# Fitting a minibinder to a DUF2867 protein

The starting design is a 63-residue minibinder with two strands, two helices and an aromatic tail. It sits against a DUF2867 domain-containing protein from Actinomycetota.

Target sequence: MLLDEAMPRWDKREIHRIATDAPVEELFRAIEELTWSEVPVFKALMKVRGLGRDGLSGDDPLLGWFTSYGFELVDRTDEEMLIVRVERTRRGASHPGPQTVETFRADSDPGHVKIAFNFRSVDGYLTTETRVCSTDARSRRVFAAYWVGIRVGSAVIRRVWLRAIRARAQRAPMRRP

Starting binder: KDKYIFYDKDDDDDYYAQFENNDDYSEEDSIELLLEFIEKYGLKKVLKSIFSFLFFSSPPFFD

Here is the predicted structure of the unmutated complex.
Amino acid sequence: MLLDEAMPRWDKREIHRIATDAPVEELFRAIEELTWSEVPVFKALMKVRGLGRDGLSGDDPLLGWFTSYGFELVDRTDEEMLIVRVERTRRGASHPGPQTVETFRADSDPGHVKIAFNFRSVDGYLTTETRVCSTDARSRRVFAAYWVGIRVGSAVIRRVWLRAIRARAQRAPMRRP
Amino acid sequence: KDKYIFYDKDDDDDYYAQFENNDDYSEEDSIELLLEFIEKYGLKKVLKSIFSFLFFSSPPFFD
Repeated sequence: MLLDEAMPRWDKREIHRIATDAPVEELFRAIEELTWSEVPVFKALMKVRGLGRDGLSGDDPLLGWFTSYGFELVDRTDEEMLIVRVERTRRGASHPGPQTVETFRADSDPGHVKIAFNFRSVDGYLTTETRVCSTDARSRRVFAAYWVGIRVGSAVIRRVWLRAIRARAQRAPMRRP
Repeated sequence: KDKYIFYDKDDDDDYYAQFENNDDYSEEDSIELLLEFIEKYGLKKVLKSIFSFLFFSSPPFFD
């Protein structure tokens, strides 16, 4: 699993899955093409935050928004997509450069929160796992407090996201070679 | 290490969620820390910070 290669040890993780009979090719195409209009609850939450006030169009790809905010799709196999981000937690922390699985795994610079998540199609489920690891004790303490609130919101957001991916993959045109 | 399971078996989705801690902070420790942050910085500021992280925004700096 690419996620194990990127972050074998972690502070916190969350695993979400939804049942689907859609082929993995259609699920991954749906993940890449999913638009904000297909996730109206998620779009509404972004507007409350103020992140969408400057032209978040319903036709815009949702995944494109993540990459514009420093998330990187760093690896893909036939069954897994791996997306990572390194966040600075204080002003003196080093600035992360472009990520690979190897640079992401090796990053231990103080003042970072490392976030890695995947999408995997396995055993009739679409699964997404997120792992978080802080690089110093202060950052870890702050994140431990936030985790209490994150669990509730993340369950709602991830359920909506996975349902939208499944719905799009089920409606994909027949394009068999 | 603590495990928290959230699932909805009665939903047609067959949706399942699992949350795990692998650090030294128990659920009770995390709740106490959250309450301390709310007392120190105020509920509004702490909620804004949590929302920022939920949407993969930068985590807030507590200076």

The binder's second strand pairs with the target strand around Arg13 to Arg17. Its helices lie along the target's Arg141 to Ile157 stretch, and its tail reaches the target's Phe66 and Phe71. All structures and binding changes here are computed, not measured.

Each variant is compared with the reference, the best design so far. Residues belong to the binder unless marked as the target's.

## The paired strand and the helices

What does Asn21→Lys + Leu33→Asp do? Asn21 ends the second strand and hydrogen-bonds to target Lys12 and Trp147, while Leu33, in the first helix, rests against target Arg141 and Ala145. The modelled interface deteriorates sharply, and no reliable placement emerges. Lysine may be repelled by target Lys12, and aspartate may be too short to replace leucine's packing.

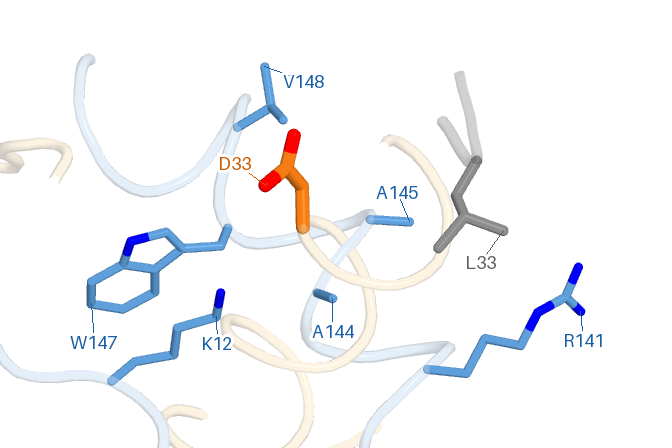
Leu33→Asp near target Arg141 and Ala145, overlaid on the reference pose, with the old side chain gray, the new one orange and target residues blue. The close-ups each come from a single predicted structure, whose polar contacts are dashed; the text goes by what most predictions agree on, which may be fewer bonds.

How does Tyr15→Asp + Ser52→Glu + Leu54→Phe fare? On the strand, Tyr15 hydrogen-bonds to target His16 and Ala155. In the second helix, Ser52 bonds to target Arg49, and Leu54 touches target Ile150, Gly153, Ser154 and Ile157. The variant is predicted to bind more weakly. Asp15 forms salt bridges with target Arg159 and Arg163, but Glu52 has no steady partner and Phe54 keeps only target Ile150. The new charge pairs apparently cannot offset the losses.

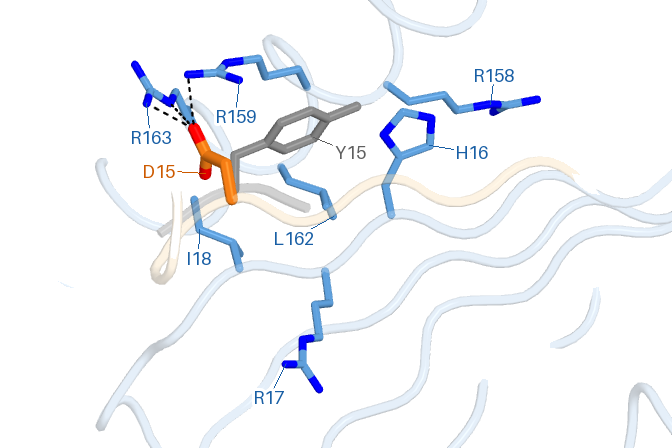
Tyr15→Asp beside target His16, Arg159 and Arg163.

What about Phe51→Leu + Phe56→Met? Phe51, in the second helix, leans on target Arg49, and the tail's Phe56 sits among target Phe66, Phe71, Phe117 and Arg158. The pair is predicted to be neutral and is not kept. Leu51 only grazes the arginine, while Met56 still reaches target Phe66 and Phe71, suggesting that a flexible hydrophobic chain can replace this ring.

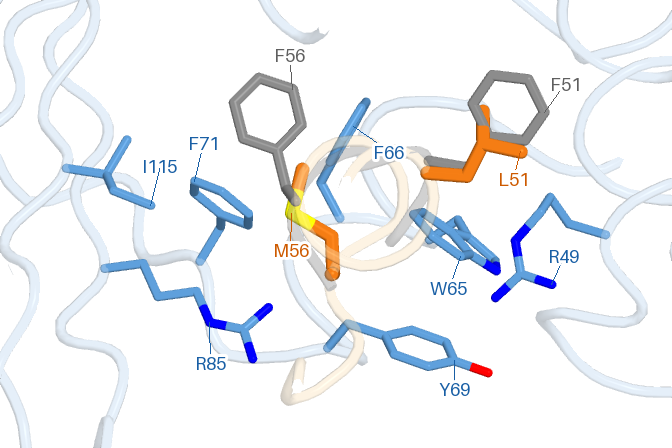
Phe51→Leu and Phe56→Met with target Arg49, Phe66 and Phe71.

What follows from Glu20→Gln + Ile50→Met? The strand's Glu20 forms a salt bridge with target Arg13, and Ile50, in the second helix, meets target Tyr146 and Gly149. The calculation strongly disfavors the variant and cannot place it with confidence. Losing the charge pair or the branched side chain's fit could be responsible.

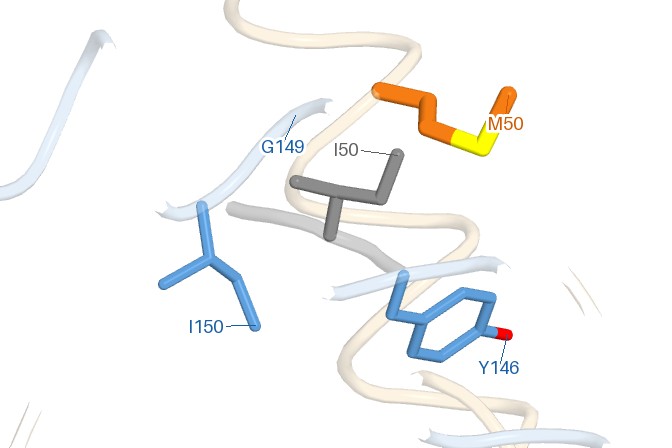
Ile50→Met overlaid on the reference pose, near target Tyr146, Gly149 and Ile150.

## The helix faces and their neighbors

Does Ile31→Leu + Phe55→Leu change anything? Ile31, in the first helix, touches target Val148, while Phe55, in the second, contacts target Leu45, Met46, Arg49 and Ile157. Predicted binding stays about the same, and the reference stands. Leu31 only brushes its partner, but Leu55 retains target Leu45 and Met46, which may be packing enough.

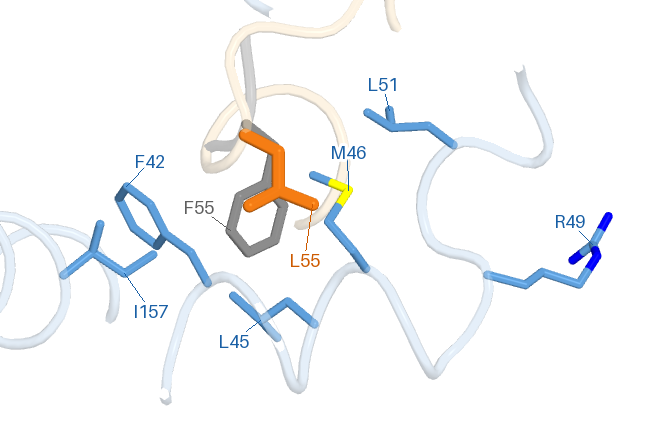
Phe55→Leu among target Leu45, Met46, Arg49 and Ile157.

Where does Asp8→Ile + Lys48→Glu + Leu54→Ile lead? Asp8, on the first strand, pairs with target Arg159. In the second helix, Lys48 has no steady partner and Leu54 spans target Ile150 to Ile157. The modelled interface improves, and this becomes the reference. Ile8 gives up the salt bridge, Glu48 lies against target Arg49, and Ile54 keeps target Ile150 and Gly153. An acid plausibly suits the nearby arginine better than lysine does, though no substitution can be credited alone.

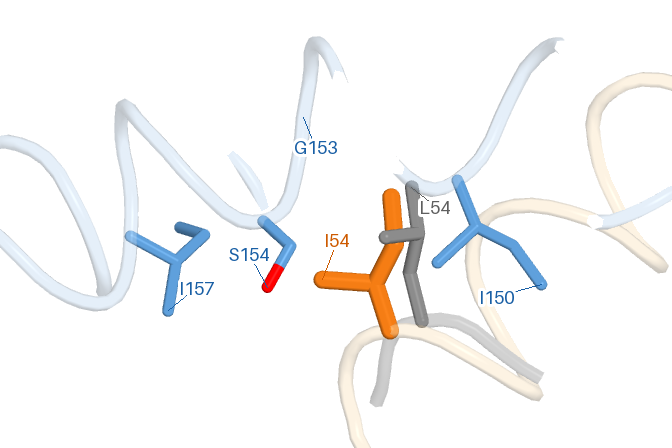
Leu54→Ile facing target Ile150, Gly153, Ser154 and Ile157.

What happens with Tyr15→His + Leu33→Phe + Asp63→Tyr? Tyr15 contacts target His16, Ala155 and Arg159, Leu33 covers target Arg141 and Ala145, and the terminal Asp63 skims target Arg138. The combination is predicted to be harmful. Phe33 keeps leucine's partners and the Tyr63 backbone bonds to target Arg138, but His15 loses the hydrogen bond to the backbone of target Ala155. Tyrosine's longer reach may matter.

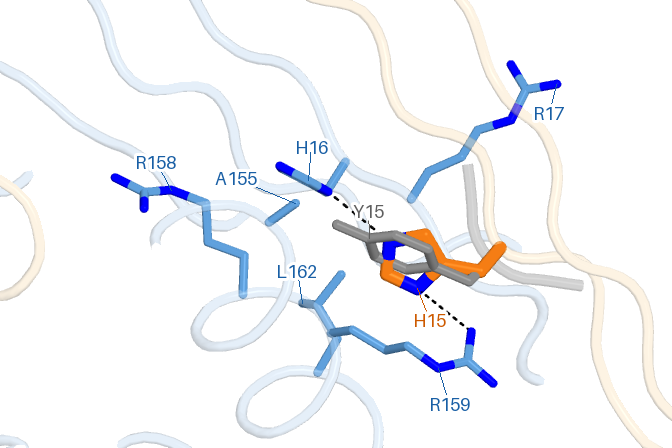
Tyr15→His near target His16, Ala155 and Arg159.

How is Phe19→His + Asn22→His + Phe55→Gln received? The strand's Phe19 lies among target Glu14, His16, Trp147, Arg151 and Ala155. Just beyond it, Asn22 bonds to the backbone of target Trp10, while Phe55 fills a hydrophobic patch around target Leu45. The predicted effect is severely deleterious, leaving no dependable pose. Making two packed rings more polar is a likely cause, although Asn22's bond may also count.

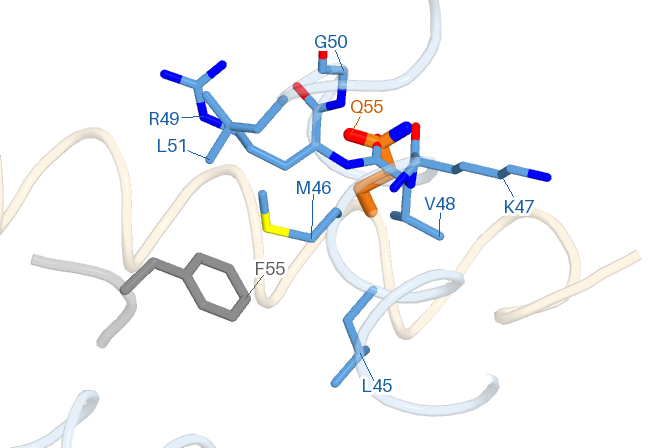
Phe55→Gln overlaid on the reference pose, beside target Leu45, Met46 and Leu51.

What comes of Tyr15→Asp + Ile31→Val? Tyr15 links target His16 and Ala155, and Ile31 touches target Val148. The modelled interface deteriorates. Val31 keeps its contact, and Asp15 pairs with target Arg159 and Arg163, but Asp13 loses its salt bridges to both. The two aspartates may be competing for the same partners.

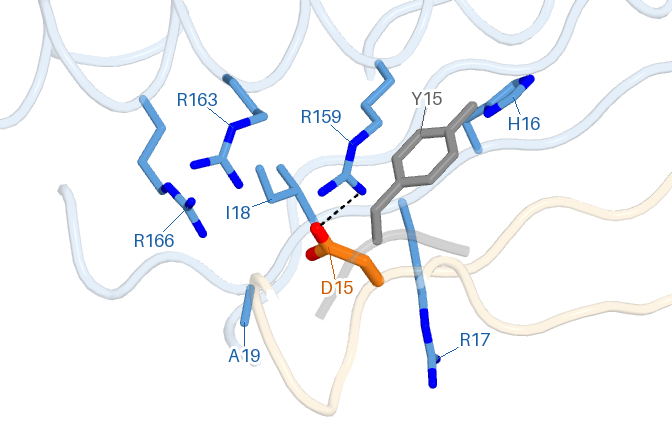
Tyr15→Asp with target Ile18, Arg159 and Arg163.

Does Glu27→Lys + Asp63→Asn matter? Glu27, early in the first helix, pairs with target Arg151, and Asp63 lightly touches target Arg138. The substitutions are predicted to be harmless but are not carried forward. Lys27 loses the salt bridge and Asn63 remains peripheral. A bridge from Glu36 to target Arg141 appears, perhaps compensating.

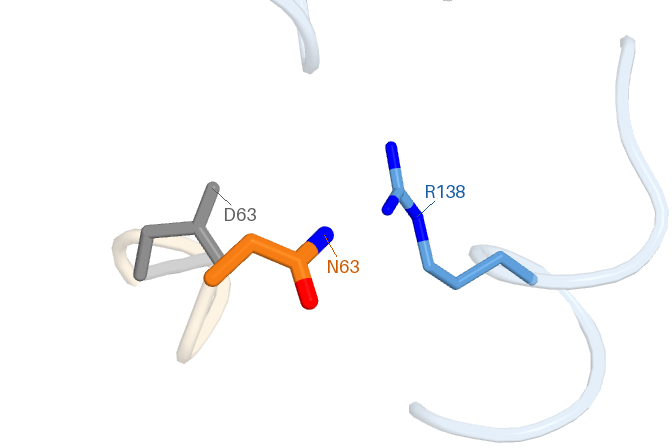
Asp63→Asn next to target Arg138.

## Around the target's Tyr146

What is the effect of Asp2→Glu + Ser49→Ile? Asp2, on the first strand, has no steady target contact, while Ser49, in the second helix, meets target Tyr146. The calculation favors this variant, making it the reference. Glu2 stays unengaged and Ile49 rests on the tyrosine. A larger nonpolar surface against that ring is the likelier explanation, though the two changes are not tested separately.

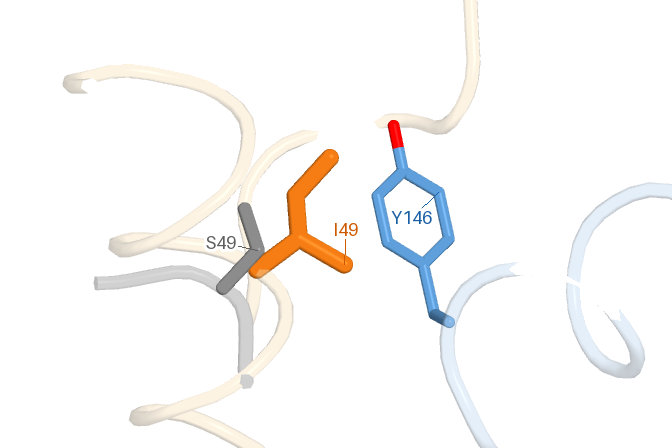
Ser49→Ile against target Tyr146.

How about Ser30→Asn + Phe53→Tyr + Phe56→Met? Ser30, in the first helix, hovers near target Ala144. Phe53, in the second, contacts target Ile115, Phe143 and Ile150, and Phe56 occupies the aromatic pocket around target Phe66. The modelled interface is no better or worse, so the reference stays. Asn30 hydrogen-bonds to target Arg141, Tyr53 keeps the same partners, and Met56 remains in the pocket. The main packing seems preserved.

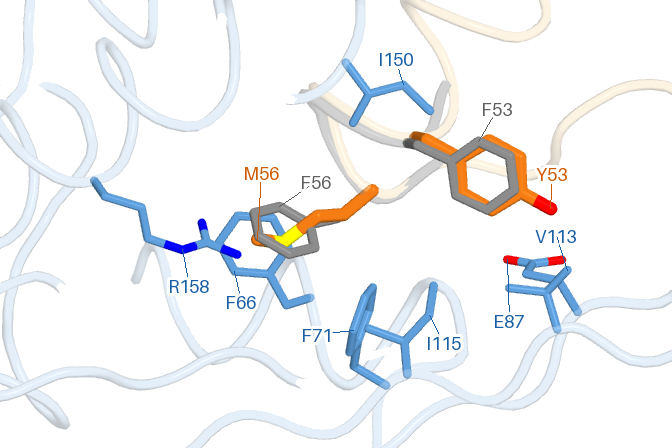
Phe53→Tyr and Phe56→Met among target Phe66, Phe71, Ile115 and Ile150.

What does Gln18→Glu + Leu33→Glu bring? Gln18 pairs through its backbone with target Ile15, and Leu33 lies on target Arg141 and Ala145. The result is predicted to be neutral, and neither is adopted. Both glutamates keep those contacts and add salt bridges, to target Arg13 and Arg141 respectively. The cost of shedding water may cancel the gain, and Asp10 also loses its bridge to target Arg159.

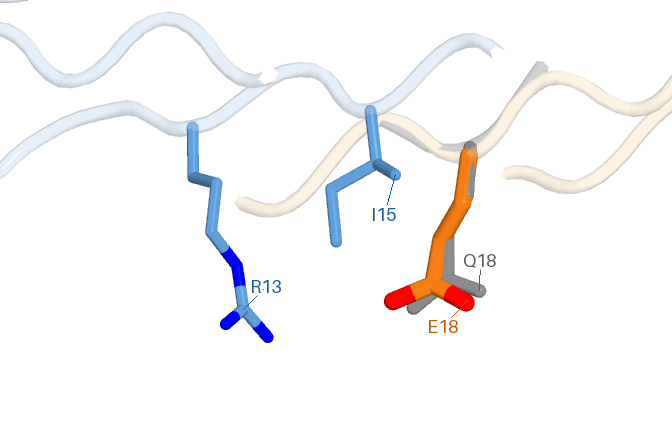
Gln18→Glu alongside target Arg13 and Ile15.

## The second helix and the tail

What if Glu48→Lys + Ile49→Ser + Ile54→Leu restores the original second helix? Glu48 grazes target Arg49, Ile49 meets target Tyr146, and Ile54 touches target Ile150 and Gly153. Binding is predicted to weaken. Lys48 has no steady partner, Ser49 still meets the tyrosine, and Leu54 regains target Ser154 and Ile157. This supports the three earlier helix substitutions as a group, and suggests that touching more residues need not mean fitting better.

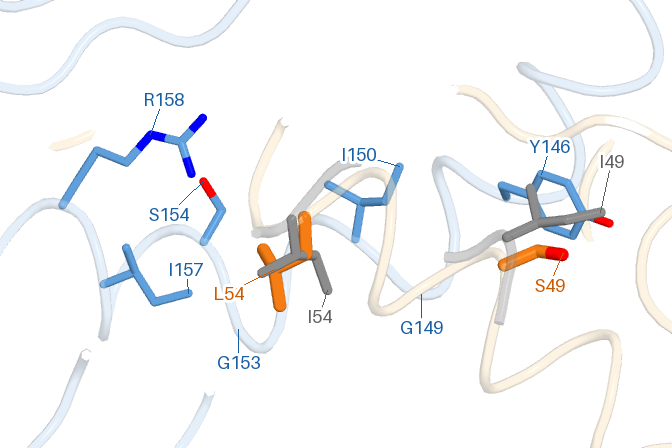
Ile49→Ser and Ile54→Leu along target Tyr146, Ile150 and Ile157.

How does Leu33→Ile + Ile50→Glu + Phe55→Tyr turn out? Leu33 touches target Arg141 and Ala145, Ile50 meets target Tyr146, Gly149 and Ile150, and Phe55 nestles against target Phe42, Leu45 and Met46. The variant is disfavored by the calculation. Ile33 keeps its partners and Glu50 bonds to the target backbone, but Tyr55 leaves the hydrophobic patch. Added polarity at position 50, 55 or both probably suits these surfaces poorly.

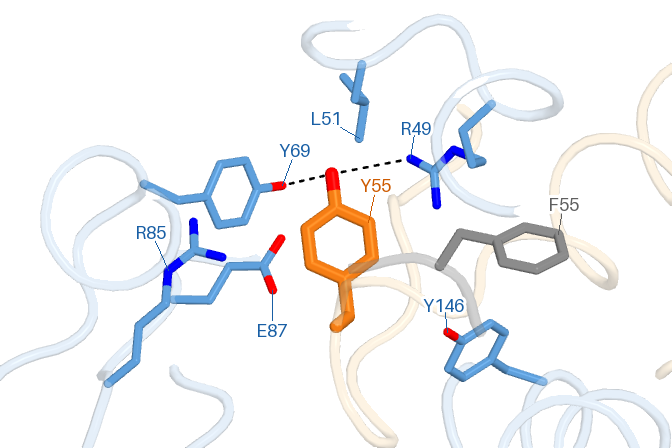
Phe55→Tyr near target Arg49 and Tyr146, with the reference binder overlaid on the variant's pose.

What results from Phe37→Leu + Ser57→Thr? Phe37, in the first helix, contacts target Val142, Ala145 and Tyr146, and the tail's Ser57 touches target Leu51. The pair is predicted to be beneficial and is kept. Leu37 retains only target Tyr146, while Thr57 settles against target Trp65 and Tyr69. Threonine's extra methyl may suit those rings, or leucine may fit more easily.

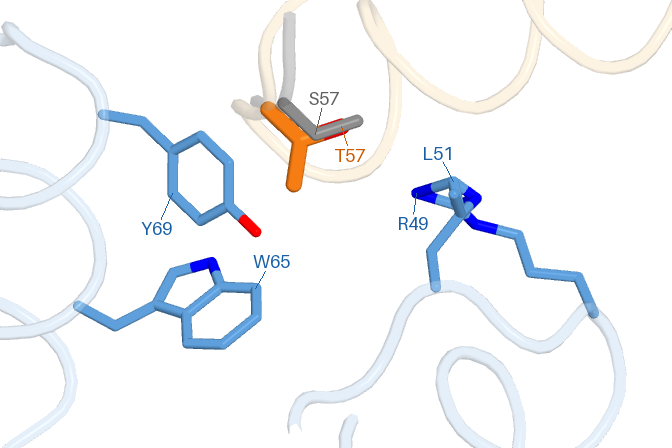
Ser57→Thr near target Leu51, Trp65 and Tyr69.

## The whole interface

That last variant is the best overall and is predicted to bind far more tightly than the start. It carries Asp2→Glu + Asp8→Ile + Phe37→Leu + Lys48→Glu + Ser49→Ile + Leu54→Ile + Ser57→Thr.

Final binder: KEKYIFYIKDDDDDYYAQFENNDDYSEEDSIELLLELIEKYGLKKVLEIIFSFIFFTSPPFFD

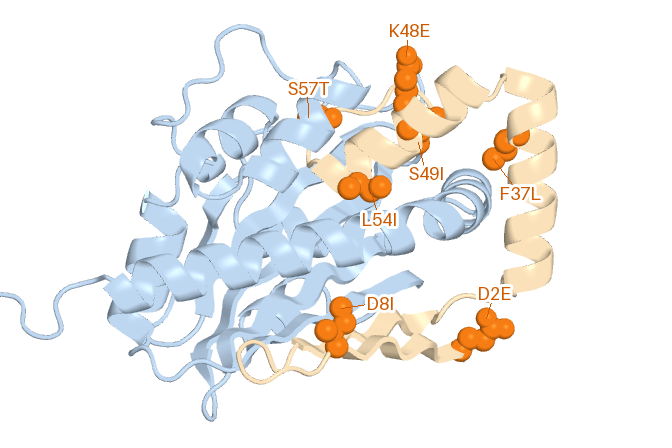
The final complex, with the target pale blue, the binder pale orange and the substituted side chains as orange spheres.

The predictions favor a binder that pairs with the target's strand and supports that pairing with side chains: Asp13 beside target Arg159, Arg163 and Arg166, Glu20 beside target Arg13, tyrosine at 15 and phenylalanine at 19.

They also favor hydrophobic cover from target Tyr146 to Gly153, supplied by Leu37 and isoleucines at 49, 50 and 54. Position 53 accepts phenylalanine or tyrosine, 55 phenylalanine or leucine, and 56 phenylalanine or methionine. Glu48 and Thr57 belong to favored combinations.

Extra salt bridges offer no dependable predicted gain. The changes to avoid, each seen only alongside others, are replacing Tyr15, making 19 or 55 more polar, and disturbing Ile50 or the run from Glu20 to Asn22.